Minibinder variants against a bacterial DUF2249 protein

The target was a bacterial DUF2249 domain-containing protein, and the sequence used may represent one domain of it.

Target sequence: MSTQTEKTLDVRPIPPREKHATIFATFDALAPGESFVLVNDHDPVPLRYQFEFERSGQFTWEYLEQGPEVWRVRITRVRA

Starting binder, an 88-residue minibinder: LRERVRRVVMSFVADGLELKNADEFARLLGIMVYAFFKENNLPLFKTPRELLRAVRRNKKGRELLEKFEREGSYDPEEVVDVLEELVQ

Predicted starting complex, target first:
């Protein structure tokens, strides 16, 4: 039986041209208050700025692990 | 200066750009300007809308966007050229 648990999205094996679309699709599918954990091989700084530009006021960004080899960021959808 | 601009541009290229049209490209250029100021701890007094307007008013920026609309491709060094003008 599936429960509402926090998803993990590992983008390390995803081709670069598909990463941002996959990430935003994952975010947009969240219900308000839900989150997912992004797993990447580097600090996803361009992505954070893109969220700040395109989803301002709609998300929170929490680093759970800061490298050097694995970066984990919890991204939460908040209510507007 | 150009080296710092290139670093920002290449981080976005490495992160995986997916551009459907020139409007998305213009928005991405604005995000790169924003990122440049933030990464270099420089004060930024422009809103996202003002940054997008600056991109579209810049001659090299317009040429880059027109080339993308025509050919569906871009040269990262041309992106560096545009950003270098926008951040000065």
């Amino acid at each position: 039986m599936s429960t509402q648990t926090e998803k993990t999205l590992d983008v390390r094996p995803i081709p670069p041209r598909e990463k941002h679309a996959t990430i935003f699709a994952t975010f947009d599918a969240l219900a308000p208050g839900e989150s997912f954990v992004l797993v990447n091989d580097h600090d996803p700084v361009p992505l954070r700025y893109q969220f700040e530009f395109e989803r301002s006021g709609q998300f929170t960004w929490e680093y759970l692990e800061q490298g050097p080899e694995v970066w984990r960021v919890r991204i939460t959808r908040v209510r507007a | 200066l150009r080296e710092r601009v290139r670093r920002v541009v290449m981080s976005f290229v490495a992160d995986g750009l997916e551009l459907k049209n020139a409007d998305e490209f213009a928005r991405l250029l604005g995000i790169m300007v924003y990122a440049f100021f933030k990464e270099n701890n420089l004060p930024l007094f422009k809103t996202p809308r003002e940054l997008l307007r600056a991109v579209r008013r810049n001659k090299k920026g317009r040429e880059l966007l027109e080339k993308f609309e025509r050919e569906g491709s871009y040269d990262p060094e041309e992106v560096v050229d545009v950003l270098e003008e926008l951040v000065q």

The site on the target was mostly helical. One part comprised V45, P46, Y49, Q50, E52, F53 and E54, and the other P16, R17 and H20, with H42 in a loop. All structures here were computed, and each outcome was a predicted shift in binding rather than a measurement.

Every mutation was made in the binder. Each mutant was built on and compared with the current lead, the best design up to that point, beginning with the starting binder.

1. F12->L replaced a ring in the binder's first helix that rested against target P46. Predicted affinity was lower. The mutant could not be placed confidently on the target, but aromatic rings stack well on proline, and leucine may have lacked the necessary flat face.

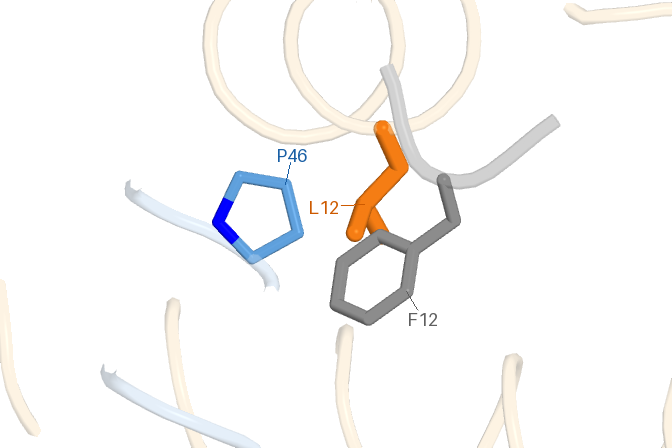
F12->L near target P46, with the old side chain gray, the new one orange and the target's residues blue. The close-ups each come from a single predicted structure, whose polar contacts are dashed; a bond that most other predictions lack is treated as absent in the text.

2. A35->L + E39->D changed two residues in the second helix that touched target Y49, with E39 also hydrogen bonding to it. The pair was computed to be unfavorable, and no reliable binding geometry emerged. Leucine may have crowded the tyrosine, or the shorter aspartate may have failed to reach it.

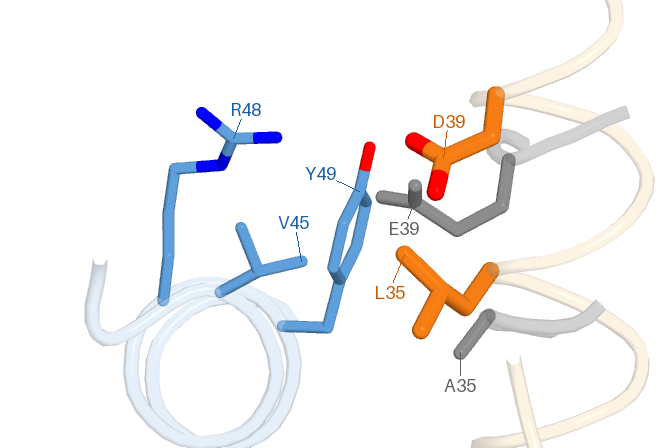
A35->L + E39->D, with target V45, R48 and Y49.

3. I31->F enlarged a second-helix side chain that lay against target Y49, Q50 and F53. Predicted affinity decreased. The modelled complex was too uncertain to supply contacts, though a rigid ring might have been too bulky for the space among those residues.

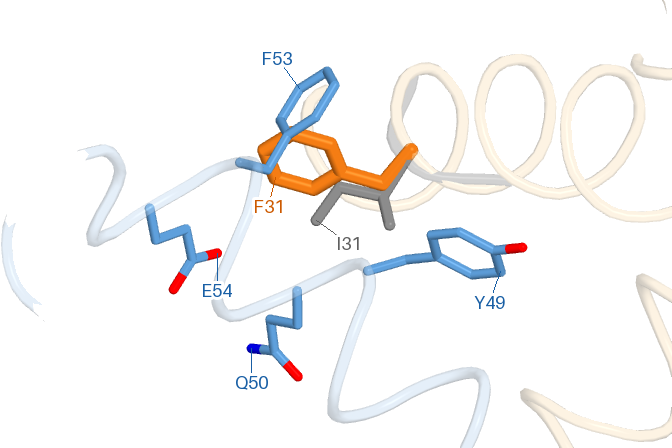
I31->F, laid onto the earlier design's pose, with target Y49, Q50, F53 and E54.

4. D15->E lengthened an acidic side chain in the first helix that hydrogen bonded to target H20 and H42 and touched P46. Predicted affinity was much higher, and this mutant became the current lead. Glutamate kept the H42 bond and the P46 contact but gave up H20. Elsewhere, binder I31 now reached target E54, and binder L52 reached target F53. The extra methylene may have let the carboxylate meet H42 while the rest of the binder settled more comfortably.

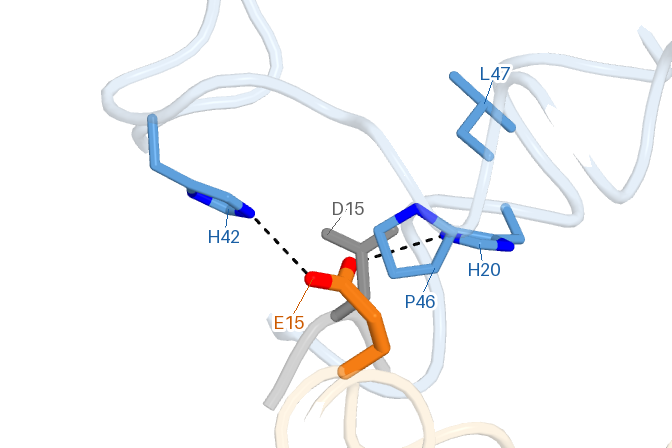
D15->E, with target H20, H42, P46 and L47.

5. S11->F + E39->L replaced a first-helix serine that grazed target P46 and the glutamate bonded to target Y49. The combination was predicted to be deleterious. Phenylalanine still only brushed P46, leucine touched Y49 without a hydrogen bond, and the newly gained contacts of binder I31 and L52 disappeared. A polar bond had apparently been traded for little extra packing.

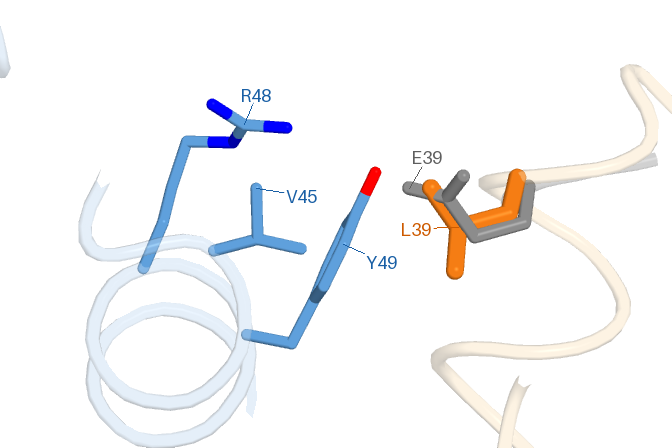
E39->L, with target V45, R48 and Y49.

6. S11->M + L17->I changed the same serine at the edge of target P46, along with a loop leucine lying against target H20. Predicted affinity increased, and both mutations entered the current lead. Methionine packed against target V45 and P46, and isoleucine stayed on H20, although binder I31 lost target E54. A flexible, nonpolar chain covering that hydrophobic patch was a plausible source of the gain, but neither mutation was tried alone.

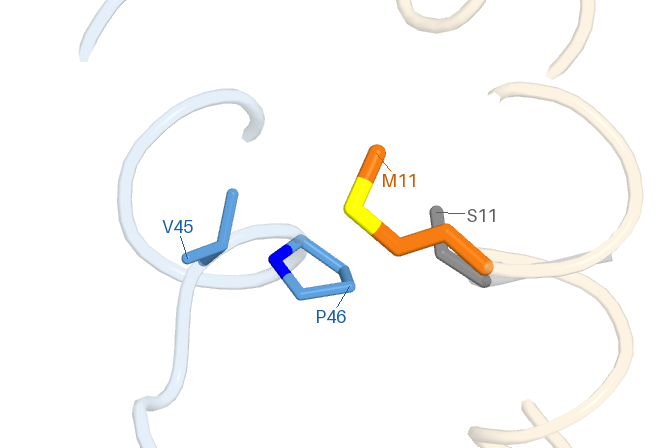
S11->M, with target V45 and P46.

7. R27->Y replaced a second-helix arginine in marginal contact with target F53 and E54. This was computed to be unfavorable. Tyrosine packed against both residues, but binder L51 lost its contact with F53. The new ring may have gained its place at the expense of existing packing.

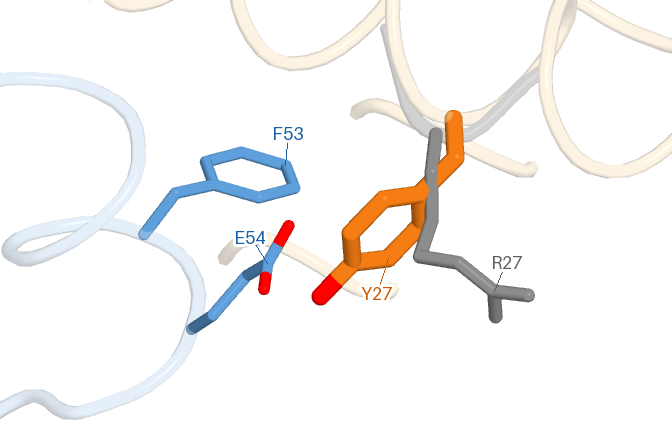
R27->Y, with target F53 and E54.

8. E39->M + P48->L altered the glutamate bonded to target Y49 and a third-helix proline resting on target F53. Predicted affinity decreased sharply. Both new side chains touched the same partners, but the hydrogen bond was gone and binder L52 left F53. The lost bond could have been responsible, as could the removal of a proline that constrained the backbone.

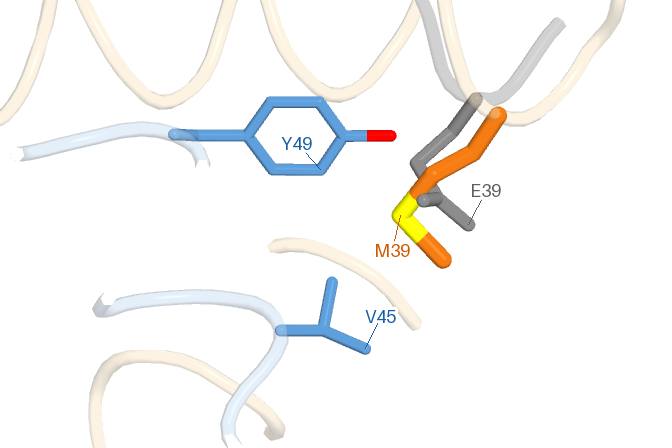
E39->M, with target V45 and Y49.

9. F12->Y + P48->M changed the phenylalanine, which by now touched target Y49 as well as P46, and the proline on target F53. The pair was predicted to be strongly deleterious. Tyrosine stayed on P46 and hydrogen bonded to its backbone, but lost Y49. Binder I31 also lost Y49 while gaining target E54, binder M11 gained Y49, and binder L52 left F53. The added bond apparently did not compensate for rearranged packing around the target's rings.

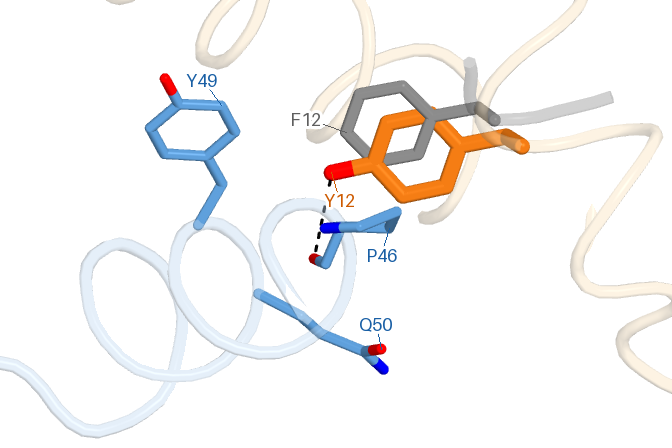
F12->Y, with target P46, Y49 and Q50.

10. E15->T + P48->L replaced the glutamate that bonded to target H42 and touched P46, together with the proline on target F53. Predicted affinity was much lower. Packing against P46 and F53 remained, but the H42 bond did not, probably because threonine was too short. The proline substitution may have added to the cost.

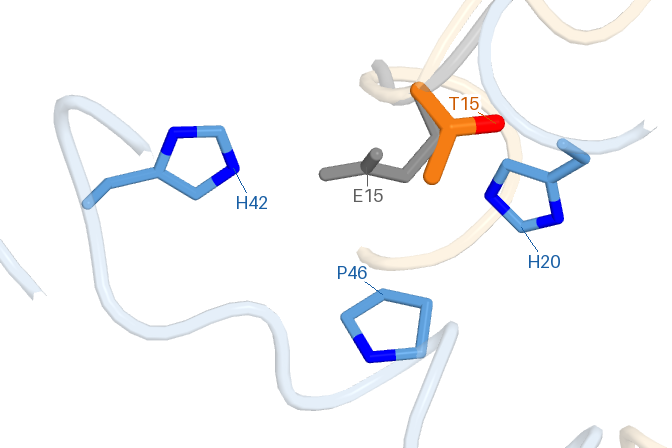
E15->T, with target H20, H42 and P46.

11. F12->N + E39->K exchanged the ring on target P46 and Y49 for a small amide and reversed the charge of the residue bonded to Y49. The result was computed to be highly unfavorable, with no trustworthy model of the complex. Loss of nonpolar surface and loss of a hydrogen-bond acceptor were both plausible causes.

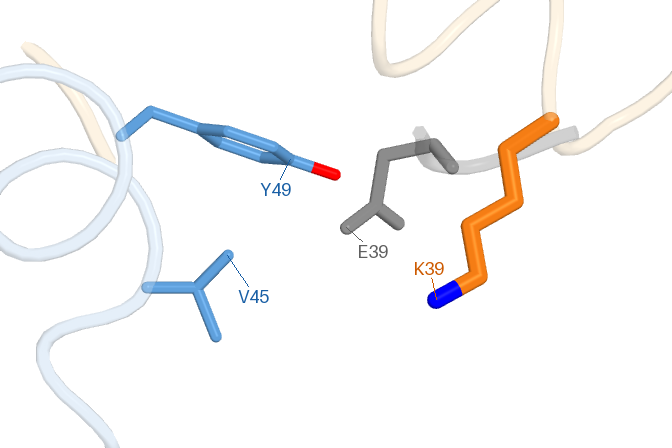
E39->K, with target V45 and Y49.

12. E15->Y put an aromatic ring in place of the glutamate that bonded to target H42 and leaned on P46. The mutant had lower predicted affinity. Tyrosine packed against target P46, L47 and Q50 and hydrogen bonded to Q50, while binder M11 gained target Y49. The H42 bond was lost, however, which suggested that a carboxylate at this histidine was worth more than the broader contact.

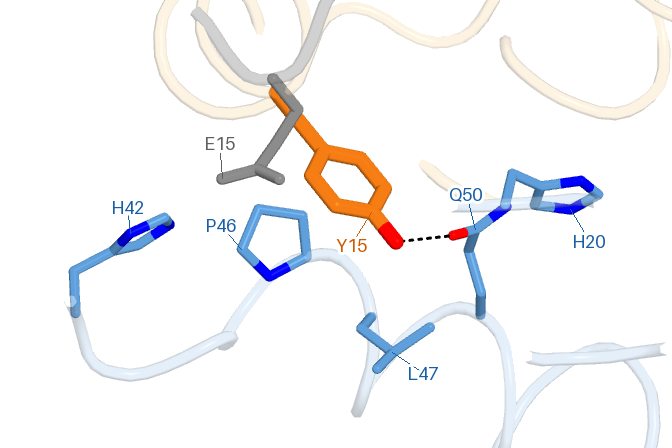
E15->Y, with target H20, H42, P46, L47 and Q50.

13. G30->F + K38->T changed two second-helix residues, a glycine that scarcely reached target F53 and a lysine lying along target Y49. A large decrease in predicted affinity followed. The new side chains touched F53 and Y49 respectively, but binder L51 and L52 both lost F53, and binder Y34 no longer packed against target E52. The added ring may have displaced the third helix, although the effect of threonine could not be separated out.

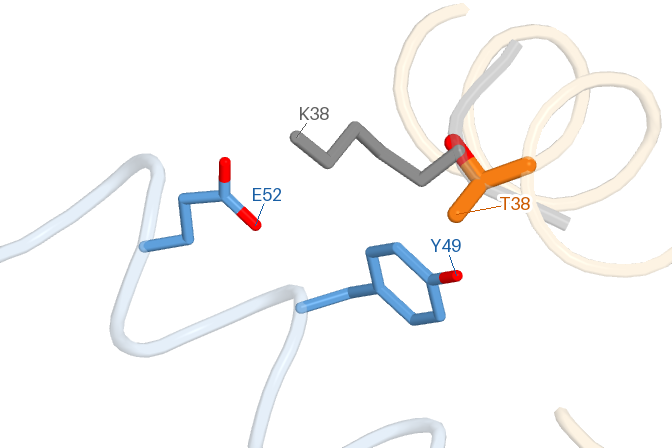
K38->T, with target Y49 and E52.

14. F12->W + K38->R enlarged both the ring on target P46 and Y49 and the basic residue on Y49. Together they were predicted to be deleterious. Those contacts persisted, and arginine formed a salt bridge with target E52, but it also came close to the positive charge of target R48. Binder M11 lost P46. Charge repulsion or crowding by tryptophan may have outweighed the salt bridge.

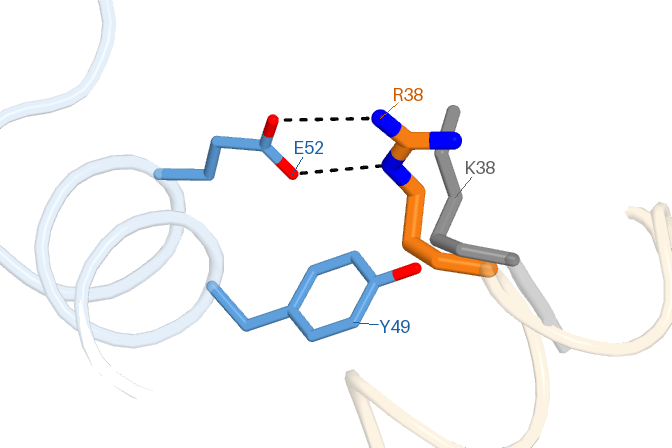
K38->R, with target Y49 and E52.

15. Y34->W + L51->P replaced a second-helix tyrosine that spanned target Y49, E52 and F53 and hydrogen bonded to E52, plus a third-helix leucine on F53. Predicted affinity was far lower. Tryptophan retained only a hydrogen bond to E52, and proline made no lasting contact with the target. The lost packing probably mattered, and proline may also have distorted its helix.

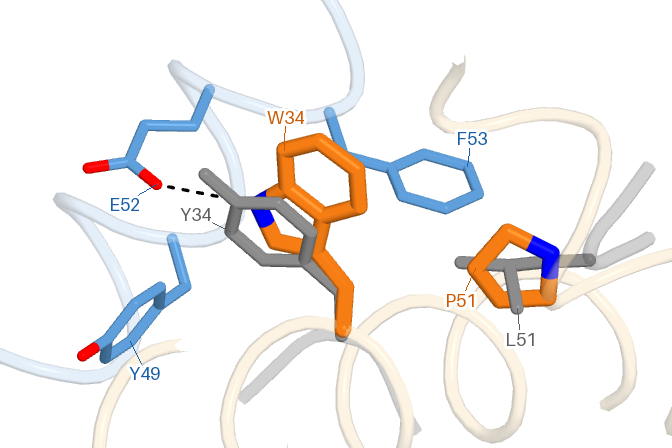
Y34->W + L51->P, with target Y49, E52 and F53.

16. E15->P + E18->I removed two glutamates, one engaging target H42 and P46, the other in the loop, salt-bridged to target R17. The change was computed to be unfavorable. Proline only skimmed target P16 and R17, isoleucine touched R17 without the charge pairing, and binder M11 gained target Y49. Losing the H42 bond was again a likely cost, possibly compounded by backbone strain or the missing salt bridge.

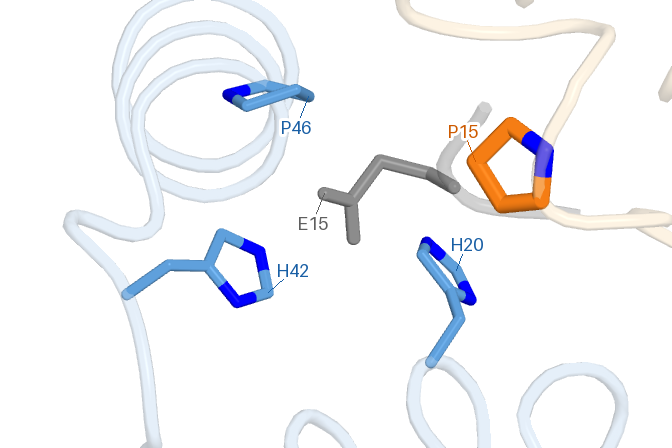
E15->P, with target H20, H42 and P46.

17. I17->L + E18->R restored leucine at the loop position on target H20 and reversed the charge of the glutamate paired with target R17. This mutant was predicted to be roughly neutral, and the current lead was kept. Leucine touched H20, and arginine packed against R17 despite their like charges. Unless the two mutations offset each other, the salt bridge probably contributed little.

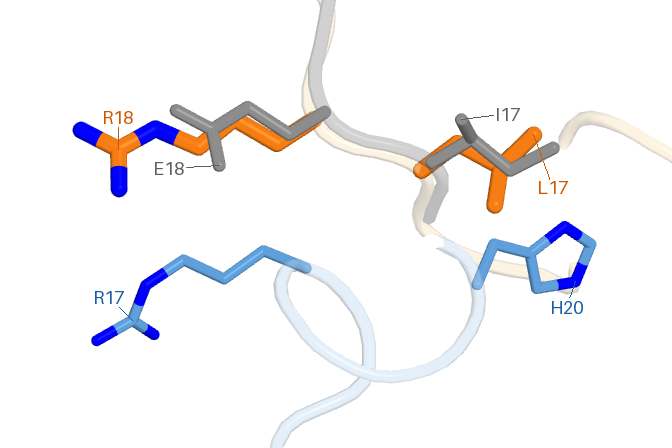
I17->L + E18->R, with target R17 and H20.

18. G30->A + A35->G added a methyl group where glycine grazed target F53 and removed one that touched target Y49. Predicted affinity decreased greatly, and the binder's placement was too uncertain for contacts to explain why. The second helix may have required a very close fit at one or both positions, or the new glycine may have destabilized it.

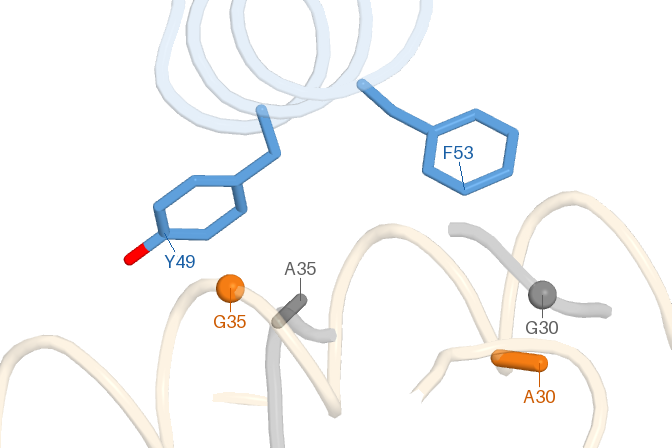
G30->A + A35->G, with target Y49 and F53.

19. E18->G + I31->T removed the side chain paired with target R17 and put a smaller, more polar residue in place of the isoleucine on target Y49, Q50 and F53. The pair was predicted to be beneficial, and the mutant became the current lead. Binder G18 and G16 both made backbone-to-backbone hydrogen bonds with target R17, while threonine kept the partners of isoleucine. Binder M11 gained Y49, and binder L52 lost F53. Glycine's flexibility may have let the loop approach the target backbone, though threonine could also have contributed.

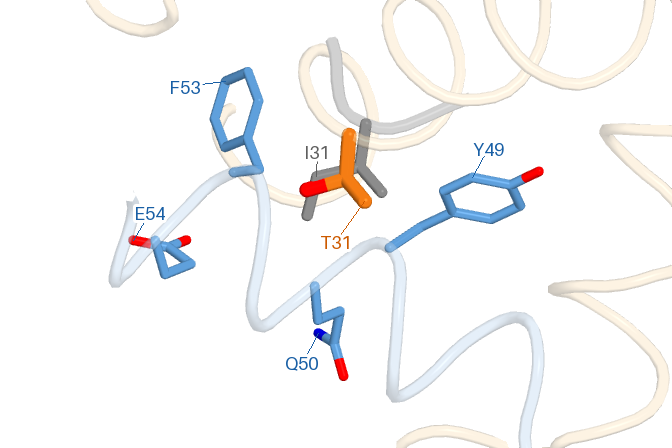
I31->T, with target Y49, Q50, F53 and E54.

The best design overall carried S11->M + D15->E + L17->I + E18->G + I31->T. Its predicted affinity was much higher than that of the starting binder, and its interface was modelled with confidence.

Final sequence: LRERVRRVVMMFVAEGIGLKNADEFARLLGTMVYAFFKENNLPLFKTPRELLRAVRRNKKGRELLEKFEREGSYDPEEVVDVLEELVQ

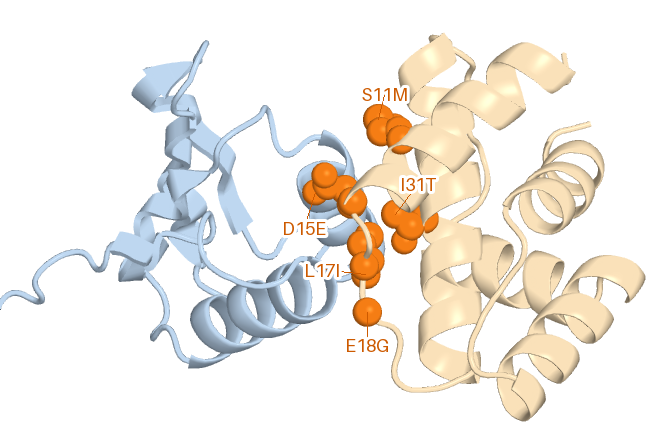
The whole final complex, with the target pale blue, the binder pale orange and the side chains that differ from the start as orange spheres.

For this target, the predictions favored close packing around its P46, Y49 and F53, supported by well-placed hydrogen bonds. On the binder's first helix, that meant phenylalanine at 12 against target P46 and Y49, and glutamate at 15 reaching target H42. Both preferences had support from single mutations. Flexible, nonpolar methionine at 11, aliphatic isoleucine at 17 and glycine at 18 were favored only as members of pairs, and they engaged the target's V45 and P46 patch, H20 and the R17 backbone respectively.

Along the binder's second helix, the favored design had arginine at 27 paired with target E54, small residues at 30 and 35, and a compact branched residue at 31. Tyrosine at 34 spanned both target rings and bonded to target E52, while lysine at 38 and a hydrogen-bonding glutamate at 39 met target Y49. In the third helix, binder P48 and L51 covered target F53. Much of this evidence also came from paired mutations.

The predictions argued against aromatic rings at binder positions 15, 27 and 31, against giving up the hydrogen bonds to target H42 or Y49, and against substitutions that pulled binder L51 off target F53. Several mutants gained a contact and still lost predicted affinity, so each new interaction had to be weighed against what it displaced.